Substitutions in an antibody Fv directed at 7,8-dihydroneopterin aldolase

The target is 7,8-dihydroneopterin aldolase from Bacteroidota: MKATSMYIYLEGVRFFGHHGVDPQETIVGANFTVDLKLKTDFTHAAQTDELEGTISYADVHAVVKEEMKTPSKLLEHVCERIGQRLFRDFPTIQEIAIRLSKENPPMGSDCKNVGVEVHYTR

The starting Fv, numbered sequentially along each chain, is: VH: EVQLVQSGAEVKKPGASVKVSCKASGYTFGWFPYHWVRQAPGQGLEWIGGILSSDNARIYRRKFQGRVTMTADTSTSTVYMELSSLRSEDTAVYYCARNQEGSFDYWGQGTLVTVSS VL: DVQVTQSPSSLSASVGDRVTITCRSSQSISNGSQSPGISWYLHKPGKAPQLLIYEASKLYSGVPDRFSGSGSGTDFTLTISSLQPEDFATYYCMQLHKNPLTFGQGTKVEIK

In silico complex, binder last:
Amino acid sequence: MKATSMYIYLEGVRFFGHHGVDPQETIVGANFTVDLKLKTDFTHAAQTDELEGTISYADVHAVVKEEMKTPSKLLEHVCERIGQRLFRDFPTIQEIAIRLSKENPPMGSDCKNVGVEVHYTR
Amino acid sequence: EVQLVQSGAEVKKPGASVKVSCKASGYTFGWFPYHWVRQAPGQGLEWIGGILSSDNARIYRRKFQGRVTMTADTSTSTVYMELSSLRSEDTAVYYCARNQEGSFDYWGQGTLVTVSS
Amino acid sequence: DVQVTQSPSSLSASVGDRVTITCRSSQSISNGSQSPGISWYLHKPGKAPQLLIYEASKLYSGVPDRFSGSGSGTDFTLTISSLQPEDFATYYCMQLHKNPLTFGQGTKVEIK
């Protein structure tokens, strides 16, 4: 039995943040959701039940939490920071898919969420 | 330790201006917006406006528009509120506060501004 | 503008009493998921306000668990389950749903 691809994911991670270009929104703040999918080889951890061979979800979450604190005008820029930091801090990550969504308030436009999705390779 | 430390009390005449400072320490200054809130004698709390230093964004309550200016100095981790054309009804304690998680979790100690002839 | 109105304006109570303060907004408050942008503050003379409750029901770190918050839509409640001598203060709700941010008029809690 051989795995052909292996992923670690965080889904629906919610943050309150101050990203955007409109001062009315950025100074008050808004809710954001981050979805991550990380391609990595955890064959050793899967075979041995040892934490050494995989990536800690808690450590990934801490990186995302910290990067979400610095306000940025563009969600694209936030994704770039998260991707760069994750590749640096977790050398075994091969690919990163990031979806960063902002909950759109009803009074501006009539959509539930707006956001960006980026797929990175090392 | 997280702290917001404000400048000292001020006595002003009607028509003058006042500039109150609020120095942040113990965390990364640019992560949060800062808001100014005042309380006149015998009155409740009144929001004046807010500033996000990272992109120099500002919002002001409409009644203060044209009389208030909020600025930030990232090199000293300090936000400022300047209120011009002072009137006796501007006599109040002025507070700065940090906005974290949609609430004001840390407040400065307050600055009494007295406007009297 | 979103207005928030507190009730009662003042009350007197004894140590150990259960105290309930209400905050009613002029518009339904939504803050995305299930966490309305309503926060509660305690304010004593000569001191800065202190955060008690955020997102309507979340207890701020270090605040005693005798304080609790609840509510949704337009009606929100702060409850002190067993009033202590140090709870003598004025209490404010604040909405952080729409600019301009607005406070309730305050509720003064006096200990008999």
């Amino acid at each position: 039995m051989k795995a052909t691809s292996m992923y670690i994911y965080l889904e629906g991670v919610r943050f309150f943040g101050h990203h955007g270009v409109d001062p009315q929104e950025t100074i008050v703040g808004a809710n954001f959701t981050v979805d991550l999918k990380l391609k990595t080889d955890f064959t050793h951890a899967a075979q041995t039940d040892e934490l050494e061979g995989t990536i800690s979800y808690a450590d990934v979450h801490a990186v995302v939490k910290e990067e979400m604190k610095t306000p940025s005008k563009l969600l694209e820029h936030v994704c770039e920071r998260i991707g760069q930091r994750l590749f640096r801090d977790f050398p075994t990550i091969q690919e990163i898919a990031i979806r960063l969504s902002k909950e759109n308030p009803p009074m501006g436009s009539d959509c539930k969420n707006v956001g960006v999705e980026v797929h990175y390779t090392r | 330790e997280v702290q917001l430390v404000q400048s000292g009390a001020e006595v002003k005449k009607p028509g003058a201006s006042v500039k109150v400072s609020c120095k942040a320490s113990g965390y990364t200054f640019g992560w949060f917006p800062y808001h100014w809130v005042r309380q006149a004698p015998g009155q409740g709390l009144e929001w004046i406006g807010g500033i996000l230093s990272s992109d120099n964004a500002r919002i002001y309550r409409r009644k203060f528009q044209g009389r208030v200016t909020m600025t930030a100095d990232t090199s000293t981790s300090t936000v400022y509120m300047e209120l011009s054309s002072l009137r006796s009804e501007d006599t109040a304690v002025y507070y700065c506060a940090r906005n974290q998680e949609g609430s004001f979790d840390y407040w400065g100690q307050g600055t009494l501004v007295t406007v009297s002839s | 503008d979103v207005q928030v109105t507190q009730s009662p304006s003042s009350l007197s109570a004894s140590v150990g009493d259960r105290v309930t303060i209400t905050c009613r907004s002029s518009q339904s408050i939504s803050n995305g998921s299930q966490s309305p942008g309503i926060s509660w503050y305690l304010h004593k003379p000569g001191k800065a306000p202190q955060l008690l409750i955020y997102e309507a029901s979340k207890l701020y770190s270090g605040v005693p668990d005798r304080f609790s918050g609840s509510g949704s839509g337009t009606d929100f409640t702060l409850t002190i389950s067993s009033l202590q001598p140090e709870d003598f203060a004025t209490y404010y709700c604040m909405q952080l749903h729409k600019n301009p941010l607005t406070f309730g008029q305050g509720t003064k809690v006096e200990i008999k």

All structures and outcomes described here are computed predictions, and none has been tested by experiment.

1. The sequence containing alanine in place of heavy Pro33, in CDR-H1, is predicted to bind the target more tightly and becomes the working design. Proline rests against target His18 and Ile27, whereas alanine keeps only Ile27. Heavy Leu52 shifts from target Thr26 to His18, and light Glu55 gains a hydrogen bond to target Asn31. Meanwhile, target Ile27 loses its backbone hydrogen bond with heavy His35 and its packing with heavy Ala57. The smaller residue may let the surrounding loops settle more favorably.

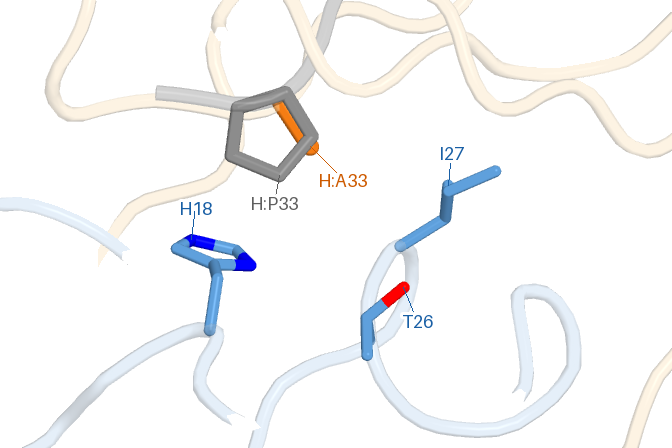
Alanine in place of heavy Pro33 is shown with target His18, Thr26 and Ile27, with the old side chain gray, the new one orange and target residues blue. Each close-up shows one of several predicted models, with close polar atoms joined by dashes; the text follows the consensus of the predictions, so the two can differ.

2. Predicted affinity for the mutant with glycine in place of light Gln34, in CDR-L1, stays about the same. Glutamine lies against target Asn104, while glycine has no stable partner. Heavy His35 recovers its hydrogen bond and packing with target Ile27. The glutamine contact appears dispensable or readily offset, and the working design is unchanged.

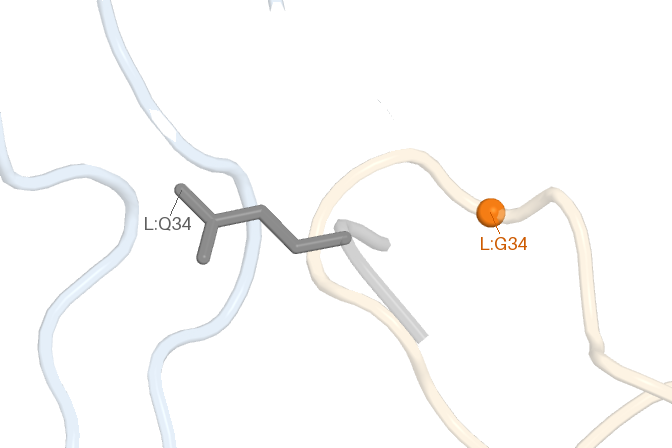
Glycine in place of light Gln34 is shown with the old binder overlaid on the new pose and no target residue near enough to draw.

3. When asparagine is put in place of light Ser33, in CDR-L1, contact with the target should persist essentially unchanged. A marginal approach to target Glu103 gives way to an equally marginal one to target Lys112, and heavy His35 again engages target Ile27. Neither polar side chain seems to contribute much, and serine is retained.

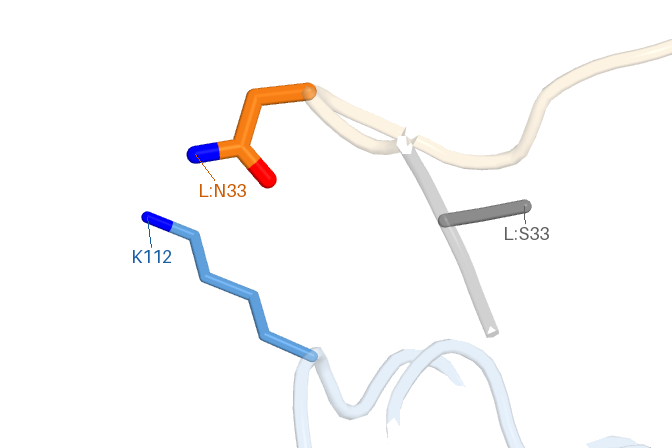
Asparagine in place of light Ser33 is shown with target Lys112, the old binder overlaid on the new pose.

4. The sequence containing methionine in place of heavy Ile59, in CDR-H2, is predicted to bind about as tightly as the working design. Isoleucine covers target Pro23, Gln24 and Ile27, and methionine keeps the latter two, while light Ser35 gains a hydrogen bond to target Arg14. A flexible hydrophobic chain apparently serves as well as a branched one, but it is not adopted.

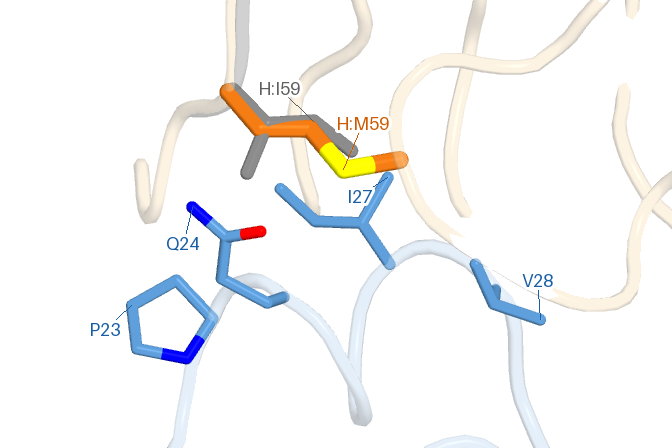
Methionine in place of heavy Ile59 is shown with target Pro23, Gln24, Ile27 and Val28.

5. Predicted affinity for the mutant with asparagine in place of light Gly32 is largely unaltered. Neither residue makes a lasting contact from this CDR-L1 position, so the added amide seems to have nothing to act on. The contacts of heavy His35 with target Ile27 reappear without evident benefit, and glycine stays.

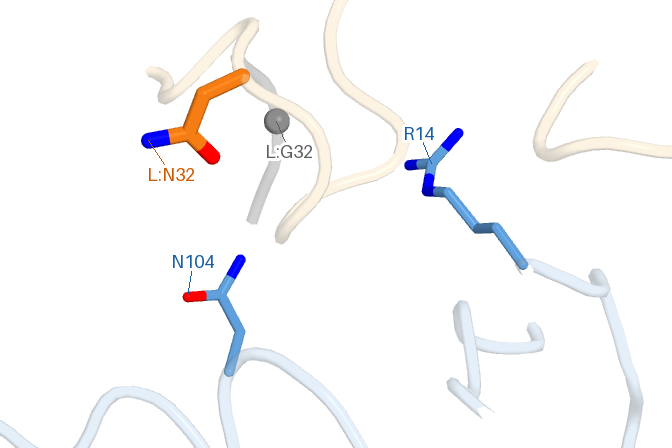
Asparagine in place of light Gly32 is shown with target Arg14 and Asn104.

6. With tryptophan in place of both heavy Ile51 and heavy Leu52, in CDR-H2, and isoleucine in place of heavy Glu101, in CDR-H3, contact with the target should weaken greatly. In the working design, heavy Leu52 sits against target His18 and Pro71, while heavy Ile51 and Glu101 only graze target Ile27 and Phe16, respectively. The mutant cannot be placed reliably, so its contacts are unknown. Two adjacent indole rings may crowd the loop, but no single substitution can be blamed, and all are discarded.

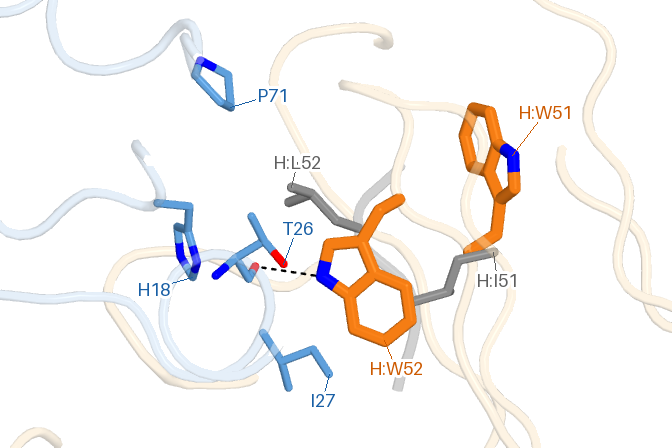
Tryptophans in place of heavy Leu52 and Ile51 are shown with target His18, Thr26, Ile27 and Pro71.

7. The sequence containing tyrosine in place of heavy Trp31, in CDR-H1, and leucine in place of both heavy Ile59 and light Gln34 is predicted to bind with similar tightness. Tyrosine preserves the aromatic packing against target Lys69 and Thr70 but hydrogen bonds to Glu66 instead of Thr70. Heavy Leu59 retains only target Gln24, and light Leu34 leaves target Asn104 to brush Asn31. Heavy Asp55 gains a salt bridge to target Lys73, and the heavy His35 hydrogen bond returns. Gains and losses may cancel, and nothing is carried forward.

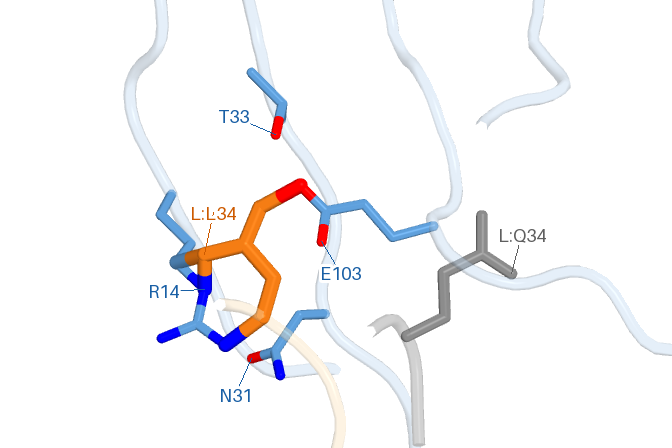
Leucine in place of light Gln34 is shown with target Arg14, Asn31, Thr33 and Glu103, the old binder overlaid on the new pose.

8. Predicted affinity for the mutant with isoleucine in place of heavy Gly30, tyrosine in place of heavy Trp31 and tryptophan in place of heavy Leu52 falls sharply. Isoleucine loses the glycine's faint contact with target Pro71, and tyrosine bonds to target Glu66 and keeps Lys69 but loses Thr70. The new tryptophan still meets target His18 and Pro71, yet heavy Ser54, Ala57 and Ile59 lose their packing with target Pro71, Pro23 and Gln24, respectively. New contacts from light Asn99 to target Gln24 and light Leu101 to target Val28 do not compensate. Bulk at heavy position 52, shared with mutant 6, may displace CDR-H2, although its effect is not isolated. The working design stands.

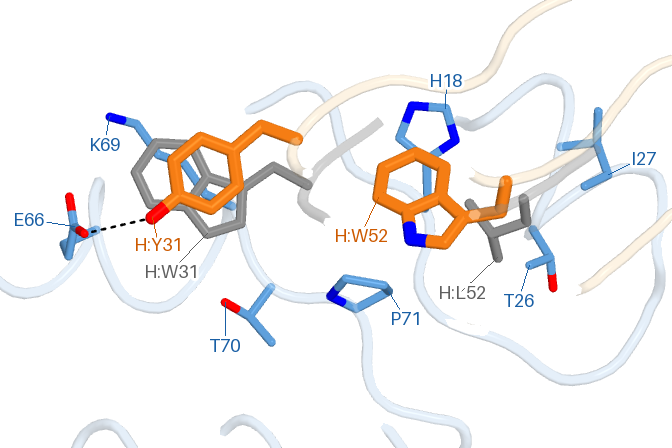
Tryptophan in place of heavy Leu52 and tyrosine in place of heavy Trp31 are shown with target His18, Thr26, Ile27, Glu66, Lys69, Thr70 and Pro71.

9. With valine in place of heavy Ile51, isoleucine in place of heavy Ser54 and phenylalanine in place of heavy Arg58, contact with the target should remain much as it is. Each CDR-H2 replacement inherits its predecessor's role: valine skims target Ile27, isoleucine rests on target Pro71, and phenylalanine skims target Pro23 and Ile27. Heavy His35 regains its contacts with target Ile27. The added hydrophobic surface finds no new partner, which may explain the outcome, and the set is not kept.

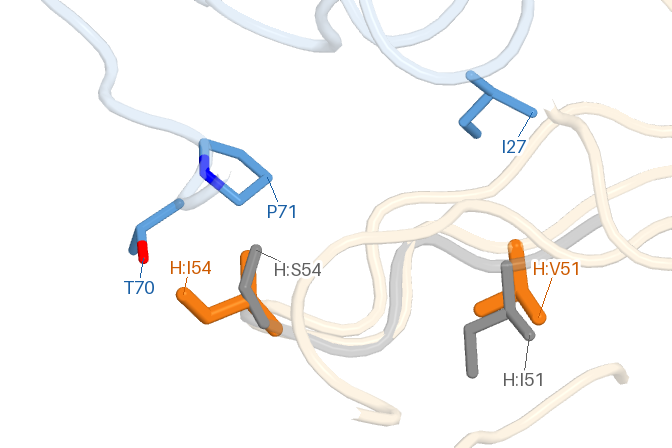
Isoleucine in place of heavy Ser54 and valine in place of heavy Ile51 are shown with target Ile27, Thr70 and Pro71.

10. The sequence containing arginine in place of heavy Gly50, aspartate in place of heavy Asn99 and serine in place of light Gly32 is predicted to bind far more loosely and is set aside. Heavy Asn99, in CDR-H3, normally lies against target His18 and hydrogen bonds to the backbone of target Ile27 and Val28. Heavy Gly50 just reaches target Ile27, and light Gly32 has no steady partner. No trustworthy pose emerges for the mutant, so explanations are tentative. Aspartate lacks the amide's hydrogen bond donor, and arginine would bring bulk and charge beside a hydrophobic residue.

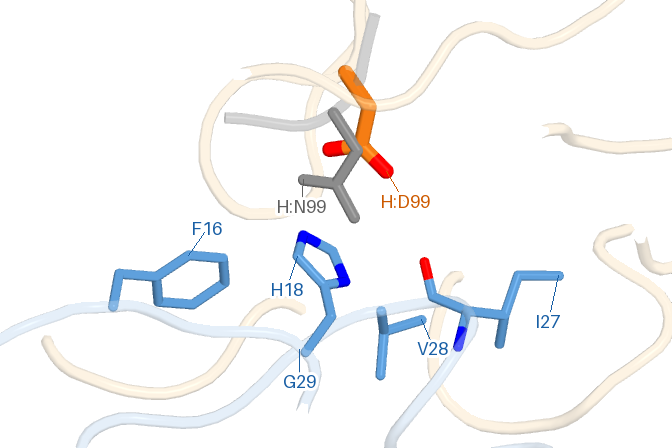
Aspartate in place of heavy Asn99 is shown with target Phe16, His18, Ile27, Val28 and Gly29.

11. Predicted affinity for the mutant with tryptophan in place of heavy Phe32, threonine in place of light Ser28 and arginine in place of light Ser33 goes down. In CDR-H1, tryptophan keeps a glancing contact with target His18 and adds one with Lys69. In CDR-L1, position 28 remains unengaged, and arginine loses the serine's slight contact with target Glu103. These small differences do not explain the decline, and the substitutions are dropped.

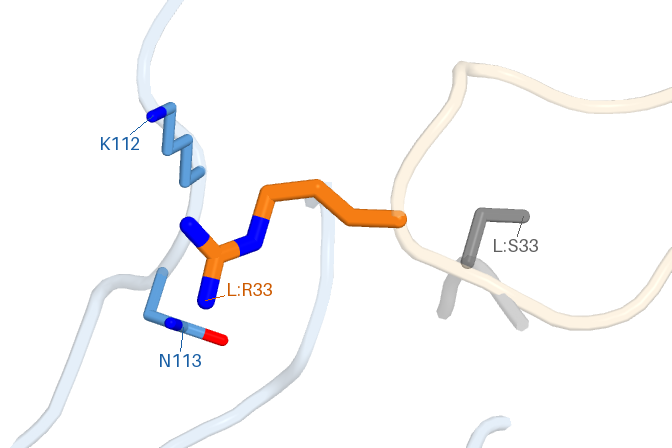
Arginine in place of light Ser33 is shown with target Lys112 and Asn113, the old binder overlaid on the new pose.

12. When alanine is put in place of heavy Arg58, contact with the target should hold roughly steady. Arginine only brushes target Pro23 and Ile27, and alanine still brushes Ile27. Together with the phenylalanine of mutant 9, this suggests that neither charge nor size matters much here. Arginine remains.

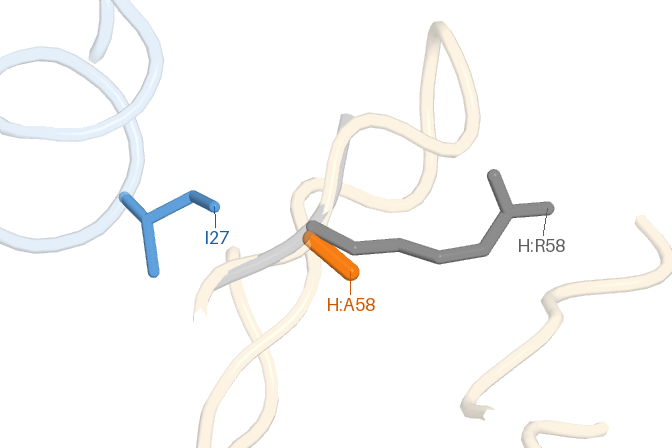
Alanine in place of heavy Arg58 is shown with target Ile27.

13. The sequence containing phenylalanine in place of heavy Ile59 is predicted to bind with nearly unchanged tightness. The ring keeps target Gln24 but gives up Pro23 and Ile27, while heavy His35 resumes its bond and packing with target Ile27. Every hydrophobic residue tried at this position keeps the Gln24 contact, which may account for the tolerance. Isoleucine is retained.

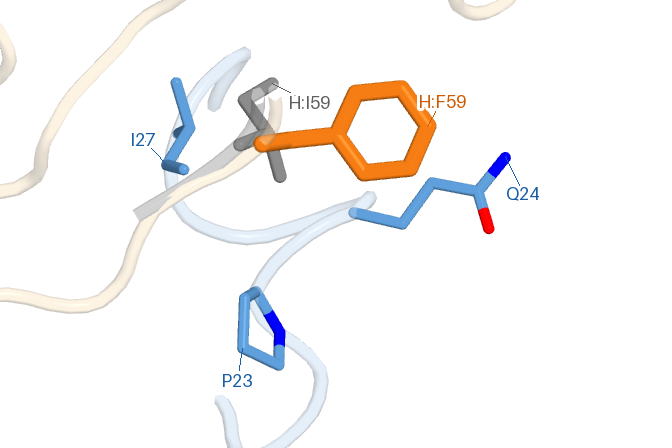
Phenylalanine in place of heavy Ile59 is shown with target Pro23, Gln24 and Ile27.

14. Predicted affinity for the mutant with glycine in place of heavy Ala33, alanine in place of light Ser30 and aspartate in place of light Glu55 decreases. Without the methyl group that lies against target Ile27, glycine merely grazes that residue and target His18. The shorter aspartate, in CDR-L2, loses the hydrogen bond to target Asn31, and light position 30 is unengaged either way. Heavy Leu52 gains target Thr26, light Gln34 gains target Pro105, and light Lys58 is no longer near the like charge of target Arg14, but these changes do not suffice. Either shortened side chain could be responsible, and the working design is kept.

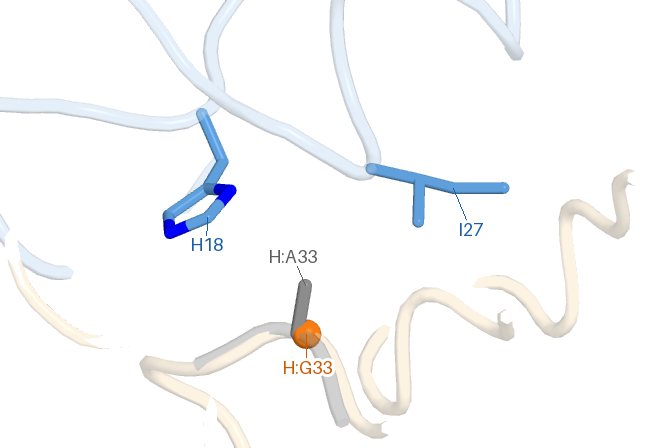
Glycine in place of heavy Ala33 is shown with target His18 and Ile27.

15. With glutamate in place of heavy Gly50, tyrosine in place of heavy Ile51 and isoleucine in place of heavy Leu52, contact with the target should weaken severely. The first two positions ordinarily border target Ile27, and the third meets target His18 and Pro71. The mutant's placement is too uncertain to assign contacts. As in mutant 10, a charged side chain at heavy position 50 may not fit, though the neighboring changes in shape could equally disturb CDR-H2. None is adopted.

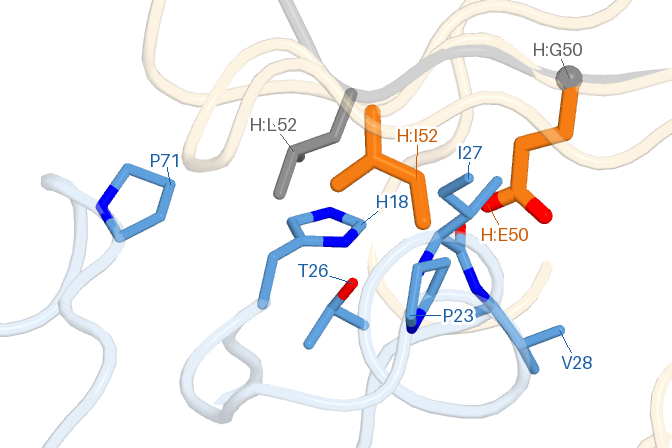
Isoleucine in place of heavy Leu52 and glutamate in place of heavy Gly50 are shown with target His18, Pro23, Thr26, Ile27, Val28 and Pro71, the mutant overlaid on the earlier design's pose.

16. The sequence containing threonine in place of light Ser35, in CDR-L1, is predicted to bind about as tightly as before. Serine has no consistent contact, and threonine only just reaches target Arg14, so the extra methyl seems to add little. Heavy His35 once more engages target Ile27, and the working design keeps serine.

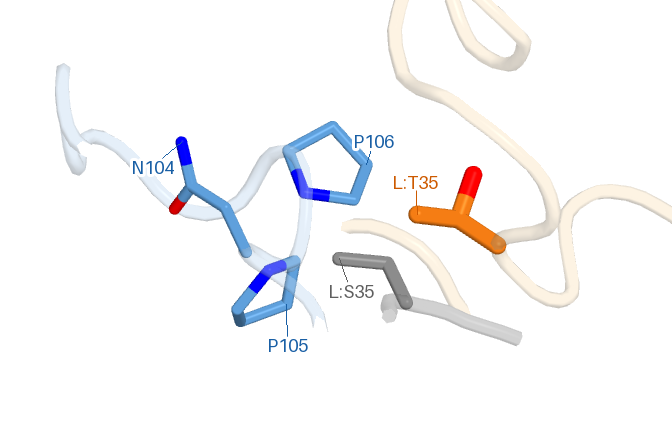
Threonine in place of light Ser35 is shown with target Asn104, Pro105 and Pro106, the old binder overlaid on the new pose.

17. Predicted affinity for the mutant with glutamate in place of heavy Gln100 and tyrosine in place of both heavy Glu101 and light Asn31 goes up, and all three enter the working design. In CDR-H3, glutamine only grazes target Phe16, whereas the new glutamate forms a salt bridge with target Lys69. Heavy position 101 remains at the margin of target Phe16, and light position 31 still lacks a steady partner. Heavy Trp31 gains packing with target Glu66, and heavy Asn99 with target Phe16. The charge pair is a plausible source of the gain, but no mutant tests it alone.

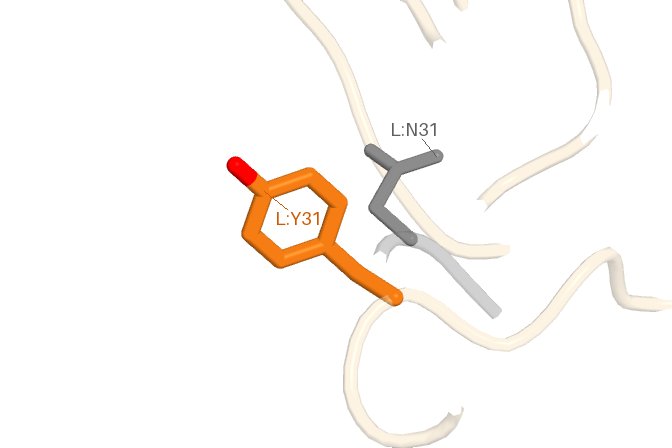
Tyrosine in place of light Asn31 is shown with the old binder overlaid on the new pose and no target residue near enough to draw.

The best design overall is mutant 17, which carries heavy Ala33, Glu100 and Tyr101 and light Tyr31. It has a confidently modelled interface and is predicted to bind far more tightly than the starting Fv.

Its sequence is: VH: EVQLVQSGAEVKKPGASVKVSCKASGYTFGWFAYHWVRQAPGQGLEWIGGILSSDNARIYRRKFQGRVTMTADTSTSTVYMELSSLRSEDTAVYYCARNEYGSFDYWGQGTLVTVSS VL: DVQVTQSPSSLSASVGDRVTITCRSSQSISYGSQSPGISWYLHKPGKAPQLLIYEASKLYSGVPDRFSGSGSGTDFTLTISSLQPEDFATYYCMQLHKNPLTFGQGTKVEIK

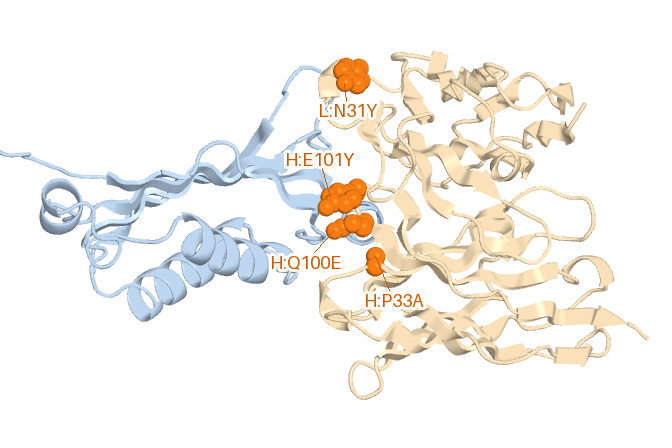
The whole final complex is shown with the target pale blue, the binder pale orange and the side chains that differ from the start as orange spheres.

The predictions favor a binder that surrounds target Ile27 and Val28 with compact hydrophobic groups and bonds to their backbone. Heavy Ala33, heavy Ile59 and light Leu96 supply the packing, and the neutral amide of heavy Asn99 supplies hydrogen bonds. Heavy His35 adds another, although it comes and goes with little effect. Alanine over proline at heavy position 33 is the only gain traced to a single substitution, whereas heavy position 59 accepts several hydrophobic shapes.

Around this center, the favored design has leucine at heavy position 52 against target His18 and Pro71, an aromatic residue at heavy position 31 against target Glu66 and Lys69, and an acid at heavy position 100 paired with target Lys69. Light Glu55 is long enough to reach target Arg14 and Asn31, and light Asn99 bonds to target Gln24. Single substitutions in CDR-L1 and at heavy position 58 offer little. On the evidence of combined substitutions only, the predictions disfavor large charged residues at heavy position 50, aromatic bulk at heavy positions 51 and 52, aspartate at heavy position 99, and shortening heavy Ala33 or light Glu55.